Target, cytokinin riboside 5'-monophosphate phosphoribohydrolase from Alphaproteobacteria: MANFCVFGGAAKGTSDQFVADAETIGRMLAARGHKLTYGGGRTGLMGAVSGGALDAGGHVHGIIPHFLESLEVGNHKVQELEVVENMHERKAKMYGQADGFIVLPGGLGTMDEWMEVMTWNQLGLLNAPVFVLNTDGYWQALLDMLEHANKTGFIHSKGVFELYIGATPDQLIDLIDGQKRATG

Starting nanobody, numbered sequentially along the chain: QVQLVESGGGLVQAGGSLRLSCAASGFTSGIVGYAWYRQAPGKEREWVAAILRNGDRPRYADSVKGRFTISRDNAKNTVYLQMNSLKPEDTAVYYCNVVITIAPLEYEQYWGQGTQVTVSA

Modelled complex:
Amino acid sequence: MANFCVFGGAAKGTSDQFVADAETIGRMLAARGHKLTYGGGRTGLMGAVSGGALDAGGHVHGIIPHFLESLEVGNHKVQELEVVENMHERKAKMYGQADGFIVLPGGLGTMDEWMEVMTWNQLGLLNAPVFVLNTDGYWQALLDMLEHANKTGFIHSKGVFELYIGATPDQLIDLIDGQKRATG
Amino acid sequence: QVQLVESGGGLVQAGGSLRLSCAASGFTSGIVGYAWYRQAPGKEREWVAAILRNGDRPRYADSVKGRFTISRDNAKNTVYLQMNSLKPEDTAVYYCNVVITIAPLEYEQYWGQGTQVTVSA
Repeated sequence: MANFCVFGGAAKGTSDQFVADAETIGRMLAARGHKLTYGGGRTGLMGAVSGGALDAGGHVHGIIPHFLESLEVGNHKVQELEVVENMHERKAKMYGQADGFIVLPGGLGTMDEWMEVMTWNQLGLLNAPVFVLNTDGYWQALLDMLEHANKTGFIHSKGVFELYIGATPDQLIDLIDGQKRATG
Repeated sequence: QVQLVESGGGLVQAGGSLRLSCAASGFTSGIVGYAWYRQAPGKEREWVAAILRNGDRPRYADSVKGRFTISRDNAKNTVYLQMNSLKPEDTAVYYCNVVITIAPLEYEQYWGQGTQVTVSA
């Protein structure tokens, strides 16, 4: 059993595949007995992944700041909904508990969280794998830019630039399963 | 000016224990977390363990899990590494690393001078 911190959009995107893949990842994590930690919202891909996990009987932990909870955006169906004082505390608790990170399609908030955990990995604070769900190639332009930044010498790649990229939930879950054997 | 003072290294027989300490002083910004690294002769420096200032979950390299425990005392800005069941392959210079934030998404890493740990067979 591992705890995965999941980032993803509050919107559903333009394709039904985004929602379907997010939901499937949630189900697959639950089927493997993994715990899911996320930002606590009920909409978009966050709603889809948490819903998929809950439907499969999984353990879901949401972490939401007071100001978002007071707007009734929190998902009260999760086993644990932790209310924190601010966004800084939310991020620290989400990152501090995770064995690995899963990045779903999303906007600037998802990009912010993804880049921050990569930076903390580079600084030696997390040393945790990052798994990217690249549904319909959504993230490909950013992945290309990260590779370019690495080749141009702006990203230190030794041991900390380990992204595991799956085009489908099946591919991503196979990478997650393989990481457990590789770290053994 | 940030200073890191490491202590606790030494010579020990296999199966023995040592406790390393690293006290950070002189910083003007917030500590994000601590890490320990080690470097054996002829090898590259390797990550050993980490703990966030505000996180409850320490993290360990597979080679030390179950034998080493990282902890911190936030009031003293100090990180510790309790090393039990030591093996000859644990022989290395151990370095503490402190990460501080100086602005949003801007971090600085500070390194200790290193403390030698030698484990005899």

Every structure and every effect on binding described here was predicted by computation, not measured.

## Step 1: Positions 57, 59, 99 and 107

R57L+R59K+V99I+Y107R made the nanobody far less likely to bind, by the model. In the starting complex, binder R57 formed a salt bridge with target D99, and R59 hydrogen-bonded to the target backbone at Y95, A98 and L126. In CDR3, V99 lay against target L123 and L125, while Y107 met T119, W120 and L123. The variant could not be placed reliably, and with polar and hydrophobic contacts altered together, no single substitution could be blamed.

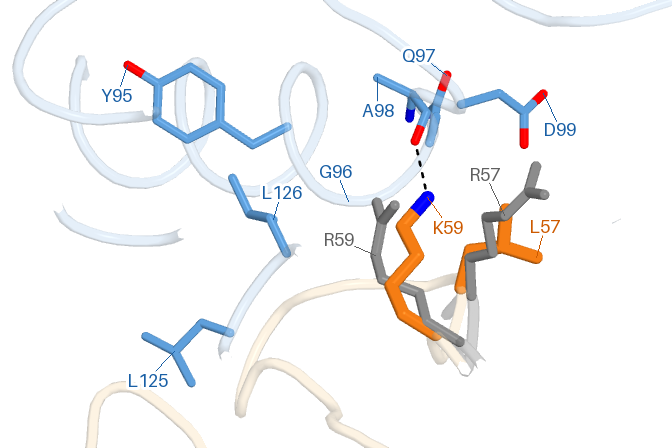
R59K and R57L near target Y95 to D99, L125 and L126, with old side chains in gray, new ones in orange and target residues in blue. These views use one predicted model apiece and draw its polar contacts as dashes; the text follows the consensus of the predictions, so the two can differ.

## Step 2: Positions 33 and 107

Predicted affinity was lower with G33R+Y107S. The nanobody adopted a different pose, in which R33 paired with target E162 and S107 hydrogen-bonded to the backbone of F161 and L163. These contacts came at the expense of the tyrosine's packing and its hydrogen bond to target W120. New polar bonds need not mean progress when the whole binder has moved.

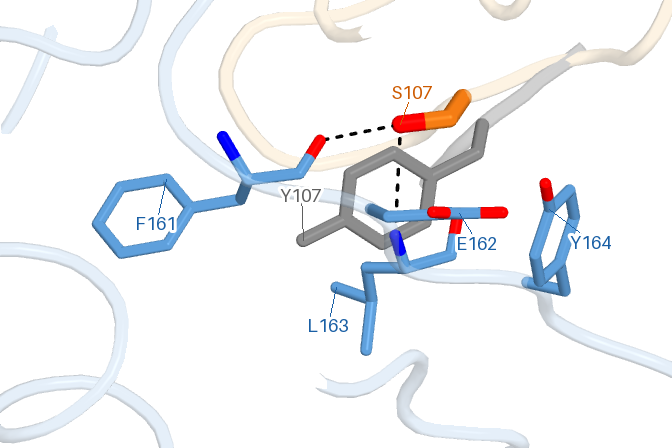
Y107S with target F161 to Y164, the old binder laid onto the new pose.

## Step 3: Positions 59 and 99

R59L+V99I was predicted to be deleterious. Binder L59 still touched target L126, but a leucine side chain cannot donate the hydrogen bonds that arginine had made to the backbone. I99 kept the valine's partners, target L123 and L125, although nearby binder Q109 lost its hydrogen bond to the L123 backbone. Either loss could have mattered.

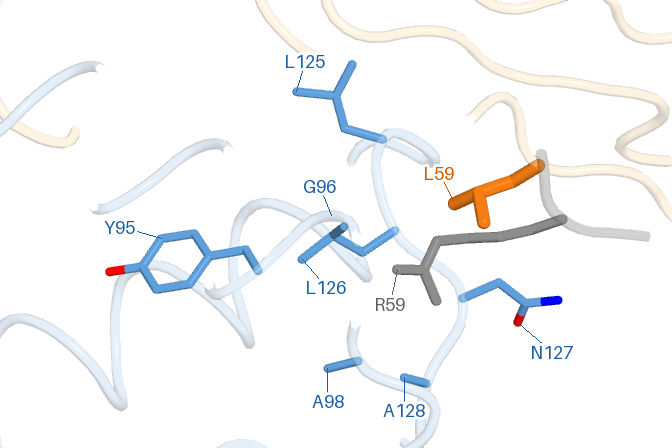
R59L with target Y95, G96, A98 and L125 to A128.

## Step 4: Positions 32 and 107

V32Y+Y107R was predicted to destabilize the complex severely, and no dependable pose emerged. Binder V32 and Y107 had both rested against target W120, with L125 and L123 as their respective neighbors. A bulky ring at 32 may have crowded this hydrophobic patch, and a charge at 107 may have suited it poorly.

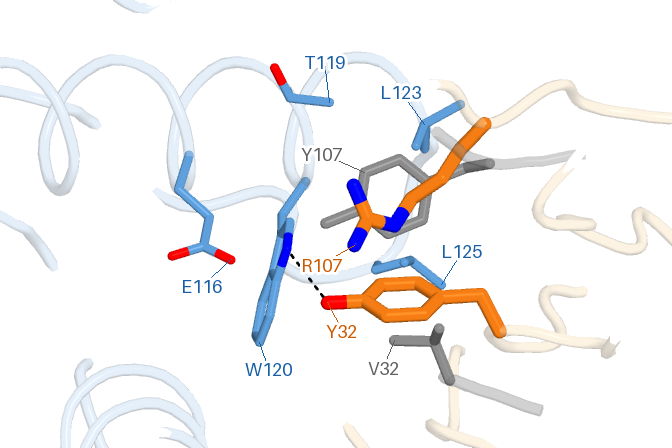
Y107R and V32Y with target E116, T119, W120, L123 and L125.

## Step 5: Positions 54 and 55

With N54M+G55A, predicted affinity was higher. Neither original CDR2 residue had made a lasting contact. Now M54 lay against target A92 and A55 against G96, and binder R57 gained a hydrogen bond to the A98 backbone. Alanine and glycine leave a helix surface open, so nonpolar side chains could plausibly settle there. Both substitutions were carried forward in the parent sequence, the design on which later steps built.

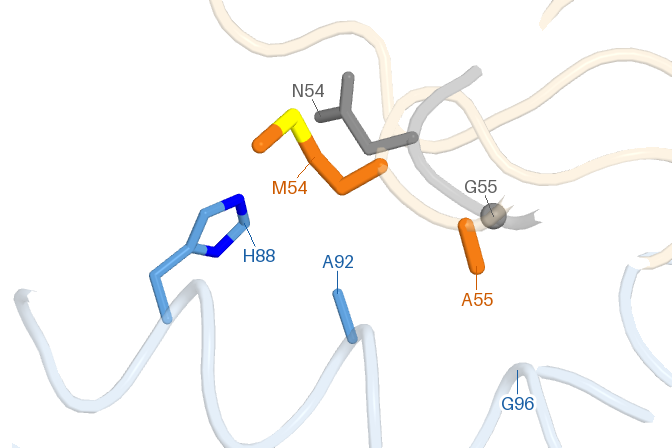
N54M and G55A with target H88, A92 and G96.

## Step 6: Positions 33 and 109

The model rated G33V+Q109A much less likely to bind than the parent sequence and found no convincing placement for it. Binder G33 had only grazed target L125, whereas Q109 had both touched L123 and hydrogen-bonded to its backbone. Alanine could not supply that bond, and valine added bulk where there had been no side chain.

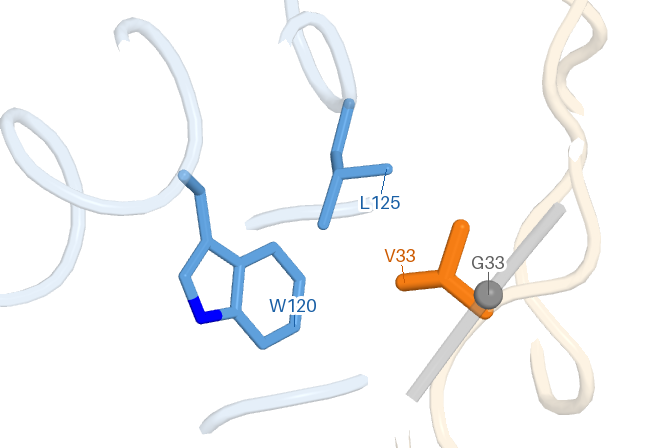
G33V with target W120 and L125.

## Step 7: Positions 55 and 101

A55G+T101F was predicted to be harmful. Removing the methyl group at binder position 55 removed its contact with target G96. F101, like the threonine before it, found no steady partner, and a new contact between binder L105 and target M115 did not compensate. The result was consistent with a useful role for A55, though the phenylalanine might also have carried a cost.

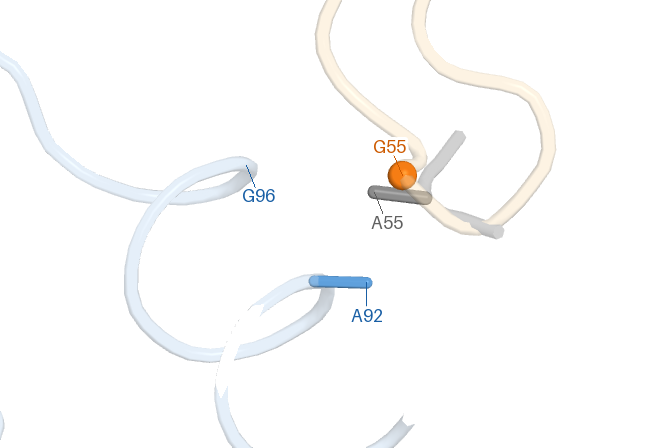
A55G with target A92 and G96.

## Step 8: Position 33

On its own, G33T lowered predicted affinity sharply. The model could no longer settle on a pose, even though the glycine had hardly touched target L125. Contacts alone did not explain this. Glycine takes up little room and allows backbone shapes that other residues resist, so it may have supported the arrangement of CDR1 beside the target.

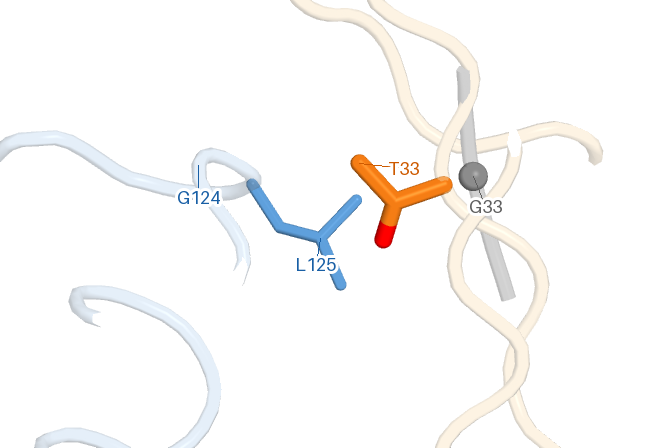
G33T with target G124 and L125, the variant laid onto the earlier design's pose.

## Step 9: Position 57

R57K was predicted to be beneficial. Binder K57 preserved the salt bridge with target D99 and the contact with Q97, while giving up the arginine's hydrogen bonds to the Q97 and A98 backbone. Those bonds were apparently dispensable, although the contacts did not reveal why lysine did better. K57 joined the parent sequence.

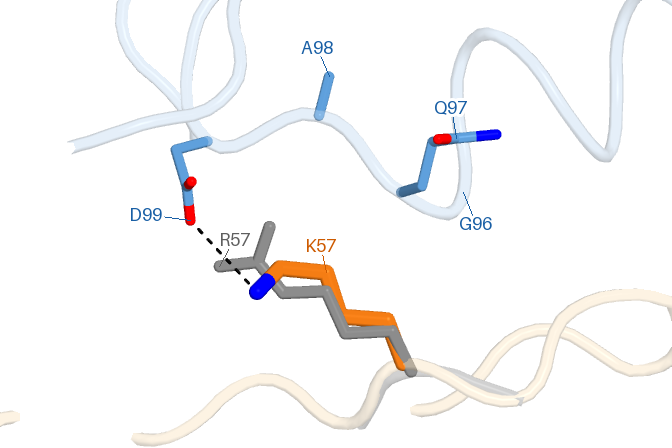
R57K with target G96 to D99.

## Step 10: Positions 33, 57, 100 and 101

Predicted affinity fell steeply with G33A+K57R+I100E+T101F. Binder A33 now pressed against target L125, but V32 and A50 lost their contacts with that leucine, and A55 lost G96. The added methyl may have displaced its neighbors. R57 kept the salt bridge to target D99 but undid the previous step's favorable substitution, and neither E100 nor F101 engaged the target.

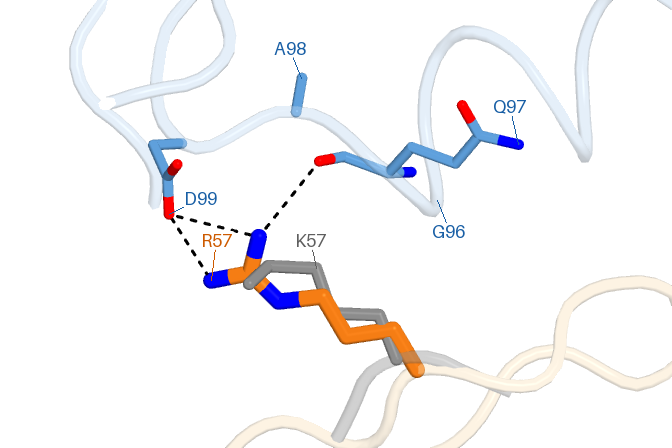
K57R with target G96 to D99.

## Step 11: Position 59

R59H alone was predicted to be strongly deleterious. In the parent sequence, binder R59 hydrogen-bonded to the target backbone at Y95, G96, A98 and L126. Histidine retained only the packing against L126, the pose shifted, and binder V99 lost touch with target L123. A short ring probably could not replace arginine's long reach and its ability to donate bonds in several directions.

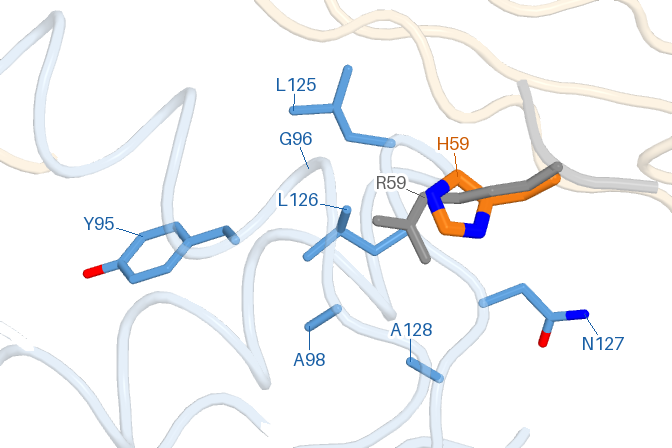
R59H with target Y95, G96, A98 and L125 to A128.

## Step 12: Positions 33 and 34

G33S+Y34R left the nanobody much less likely to bind, by the model, with no trustworthy pose. Both original CDR1 residues had only brushed target L125, so little direct contact was at stake. The substitutions may instead have disturbed the binder's local structure, or brought polar groups too close to a hydrophobic surface.

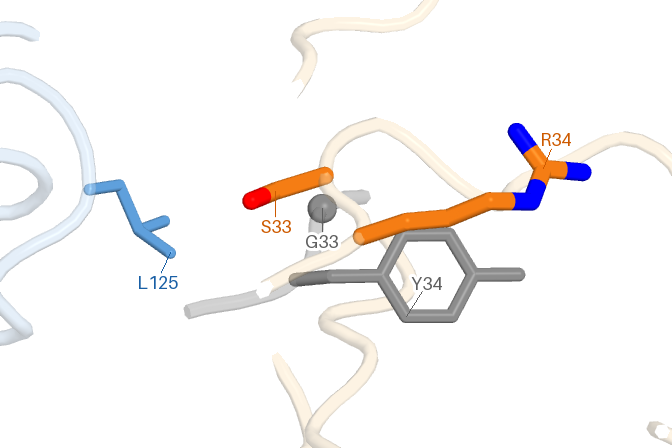
G33S and Y34R with target L125.

## Step 13: Positions 50 and 52

A large drop in predicted affinity followed A50L+L52I. Binder A50 and L52 had both rested on target L125, with L52 also reaching W120, and the variant had no well-defined pose. Both replacements were hydrophobic, which pointed to shape as the likely problem. Leucine is much larger than alanine, and isoleucine branches closer to the backbone than leucine does.

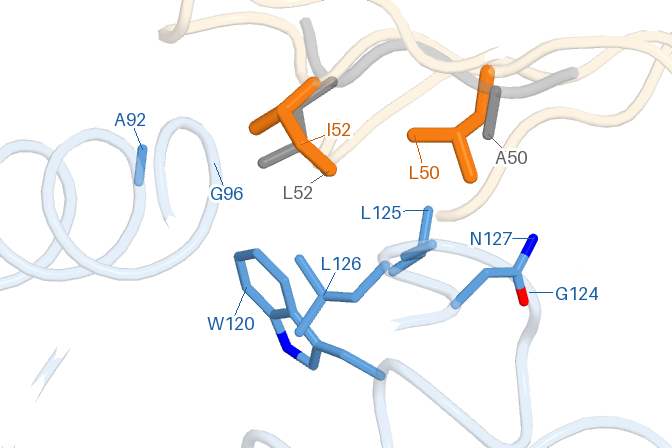
L52I and A50L with target A92, G96, W120 and G124 to N127.

## Step 14: Position 59

R59A was predicted to destabilize the complex. Binder A59 made only a glancing contact with target N127, having lost both the backbone hydrogen bonds and the packing against L126. The penalty was smaller than for histidine, perhaps because a small side chain left a gap whereas the ring forced an adjustment. Both single substitutions supported keeping arginine.

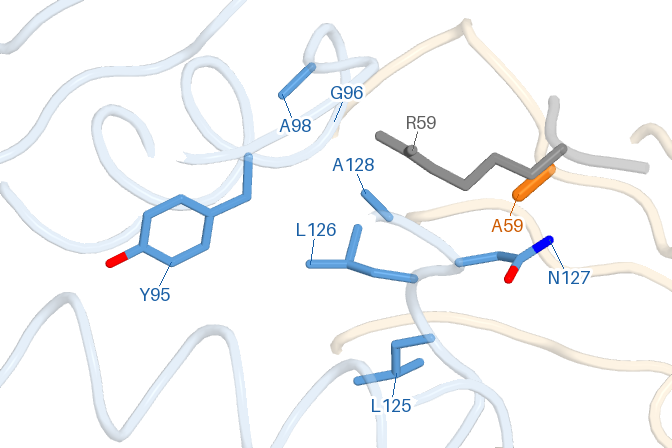
R59A with target Y95, G96, A98 and L125 to A128.

## Step 15: Positions 32, 33, 97 and 99

V32T+G33V+N97A+V99M was predicted to be very harmful, and its binding geometry remained unresolved. Binder V32 and V99 had covered target W120, L123 and L125 between them, while N97 had only skimmed L123. Threonine put a hydroxyl into this nonpolar cluster, and methionine added length. Since G33 was also replaced, the result could not show how much either valine mattered.

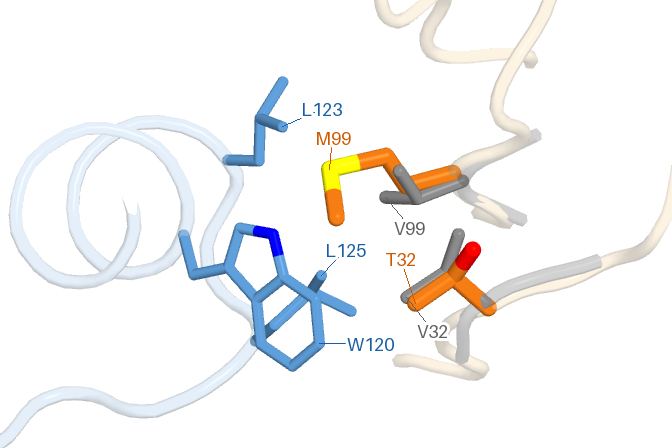
V99M and V32T with target W120, L123 and L125, the variant laid onto the earlier design's pose.

## Step 16: Positions 97, 101, 104 and 106

The CDR3 combination N97M+T101E+P104S+E106L raised predicted affinity. Binder E101 formed a hydrogen bond to target H88, which threonine had not engaged. A longer side chain with an acceptor at its tip suits a histidine partner, making this a plausible contributor, though it was not tested alone. M97 remained marginal at target L123, and positions 104 and 106 still had no steady contact. All four substitutions entered the parent sequence.

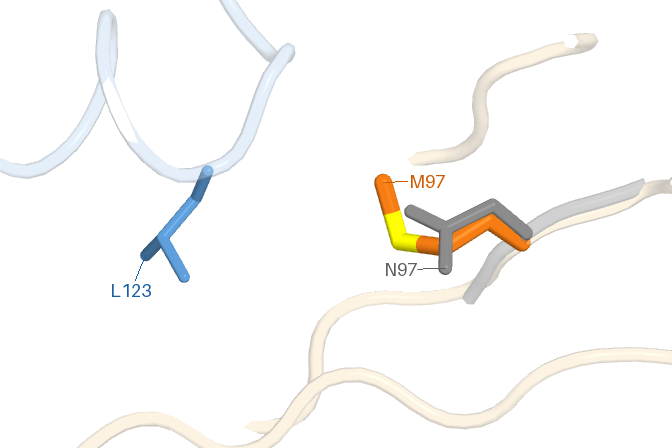
N97M with target L123.

## Step 17: Positions 55 and 99

Predicted affinity was much lower for A55N+V99I. Binder N55 kept the contact with target G96 and even added a hydrogen bond to Q97. I99 still met target L123 and L125, but binder Q109 lost its bond to the L123 backbone, just as in step 3. That recurrence suggested that isoleucine's extra carbon disturbed the local fit, although the visible changes did not fully explain so large a penalty.

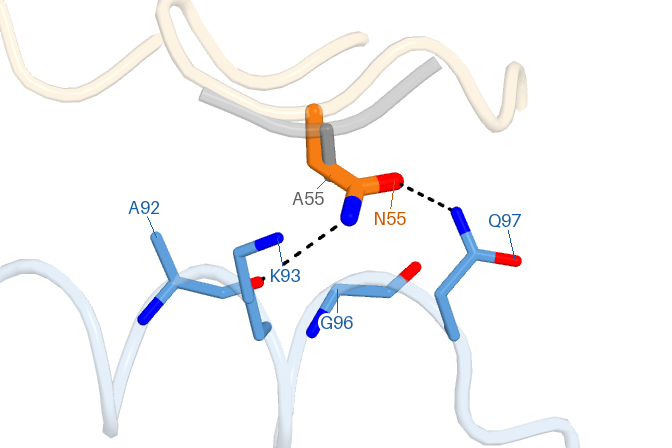
A55N with target A92, K93, G96 and Q97.

## Step 18: Positions 33, 50, 52 and 105

G33A+A50G+L52F+L105I was predicted to destabilize the complex greatly, and the model gave no reliable pose. Binder L105 had by then been only loosely near target K91, D112 and E116. The other substitutions all reshaped the surface facing target L125, adding a methyl at 33, removing one at 50 and introducing a ring at 52. Redistributing bulk there probably spoiled a close fit.

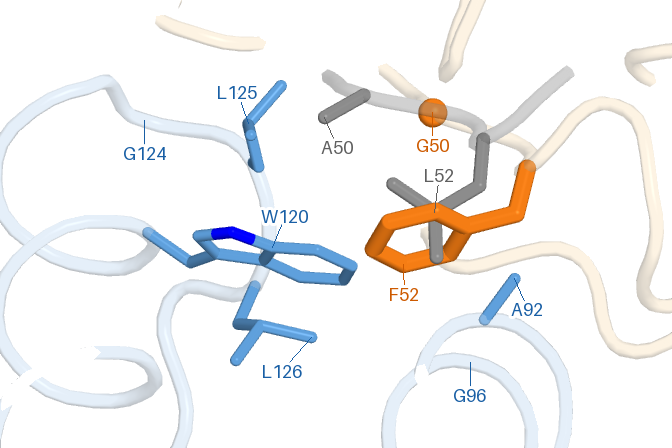
L52F and A50G with target A92, G96, W120 and G124 to L126.

## The final design

The best design came from step 16 and carried N54M+G55A+R57K+N97M+T101E+P104S+E106L. Its predicted affinity was far higher than that of the starting nanobody, and its interface was modelled with confidence.

Final sequence: QVQLVESGGGLVQAGGSLRLSCAASGFTSGIVGYAWYRQAPGKEREWVAAILRMADKPRYADSVKGRFTISRDNAKNTVYLQMNSLKPEDTAVYYCMVVIEIASLLYEQYWGQGTQVTVSA

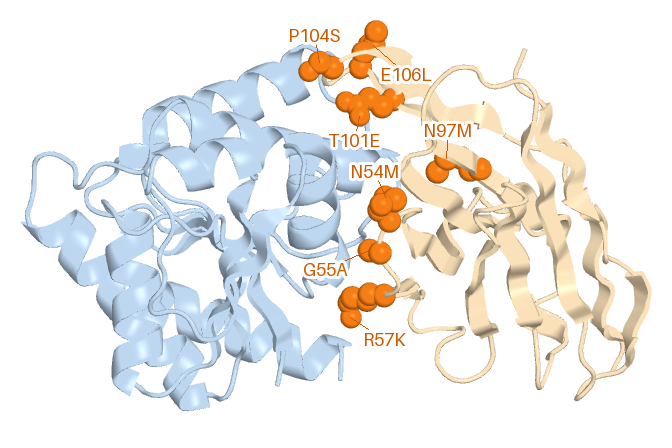
The whole final complex, with the target in pale blue, the binder in pale orange and side chains that differ from the start as orange spheres.

## What this target wants from a binder

The predictions favored a close-fitting hydrophobic surface over target W120, L123 and L125. Binder V32, A50, L52 and V99 supplied it, together with Y107, whose ring packed there while its hydroxyl allowed hydrogen bonds to target E116 and W120. Variants that resized these side chains or made them polar all fared worse, though always with other substitutions present. Every variant that replaced binder G33 also fared worse, and threonine did so alone.

Around that patch, the predictions favored hydrogen bonds to the target backbone. Binder R59 had the clearest support, reaching Y95, G96, A98 and L126, while Q109 bonded to L123 and framework W47 to G124. A positive charge at binder position 57 complemented target D99, with lysine preferred to arginine. Framework E44 and K65 also met target K158 and T183 in the final model, but were never varied.

The favorable combinations added contacts at the edge of the site, with nonpolar M54 and small A55 against target A92 and G96, and E101 accepting a hydrogen bond from H88. The predictions thus favored extending the rim while leaving the center intact. They argued against adding a side chain at 33, shortening R59, crowding target L125, or treating an extra hydrogen bond as proof of improvement.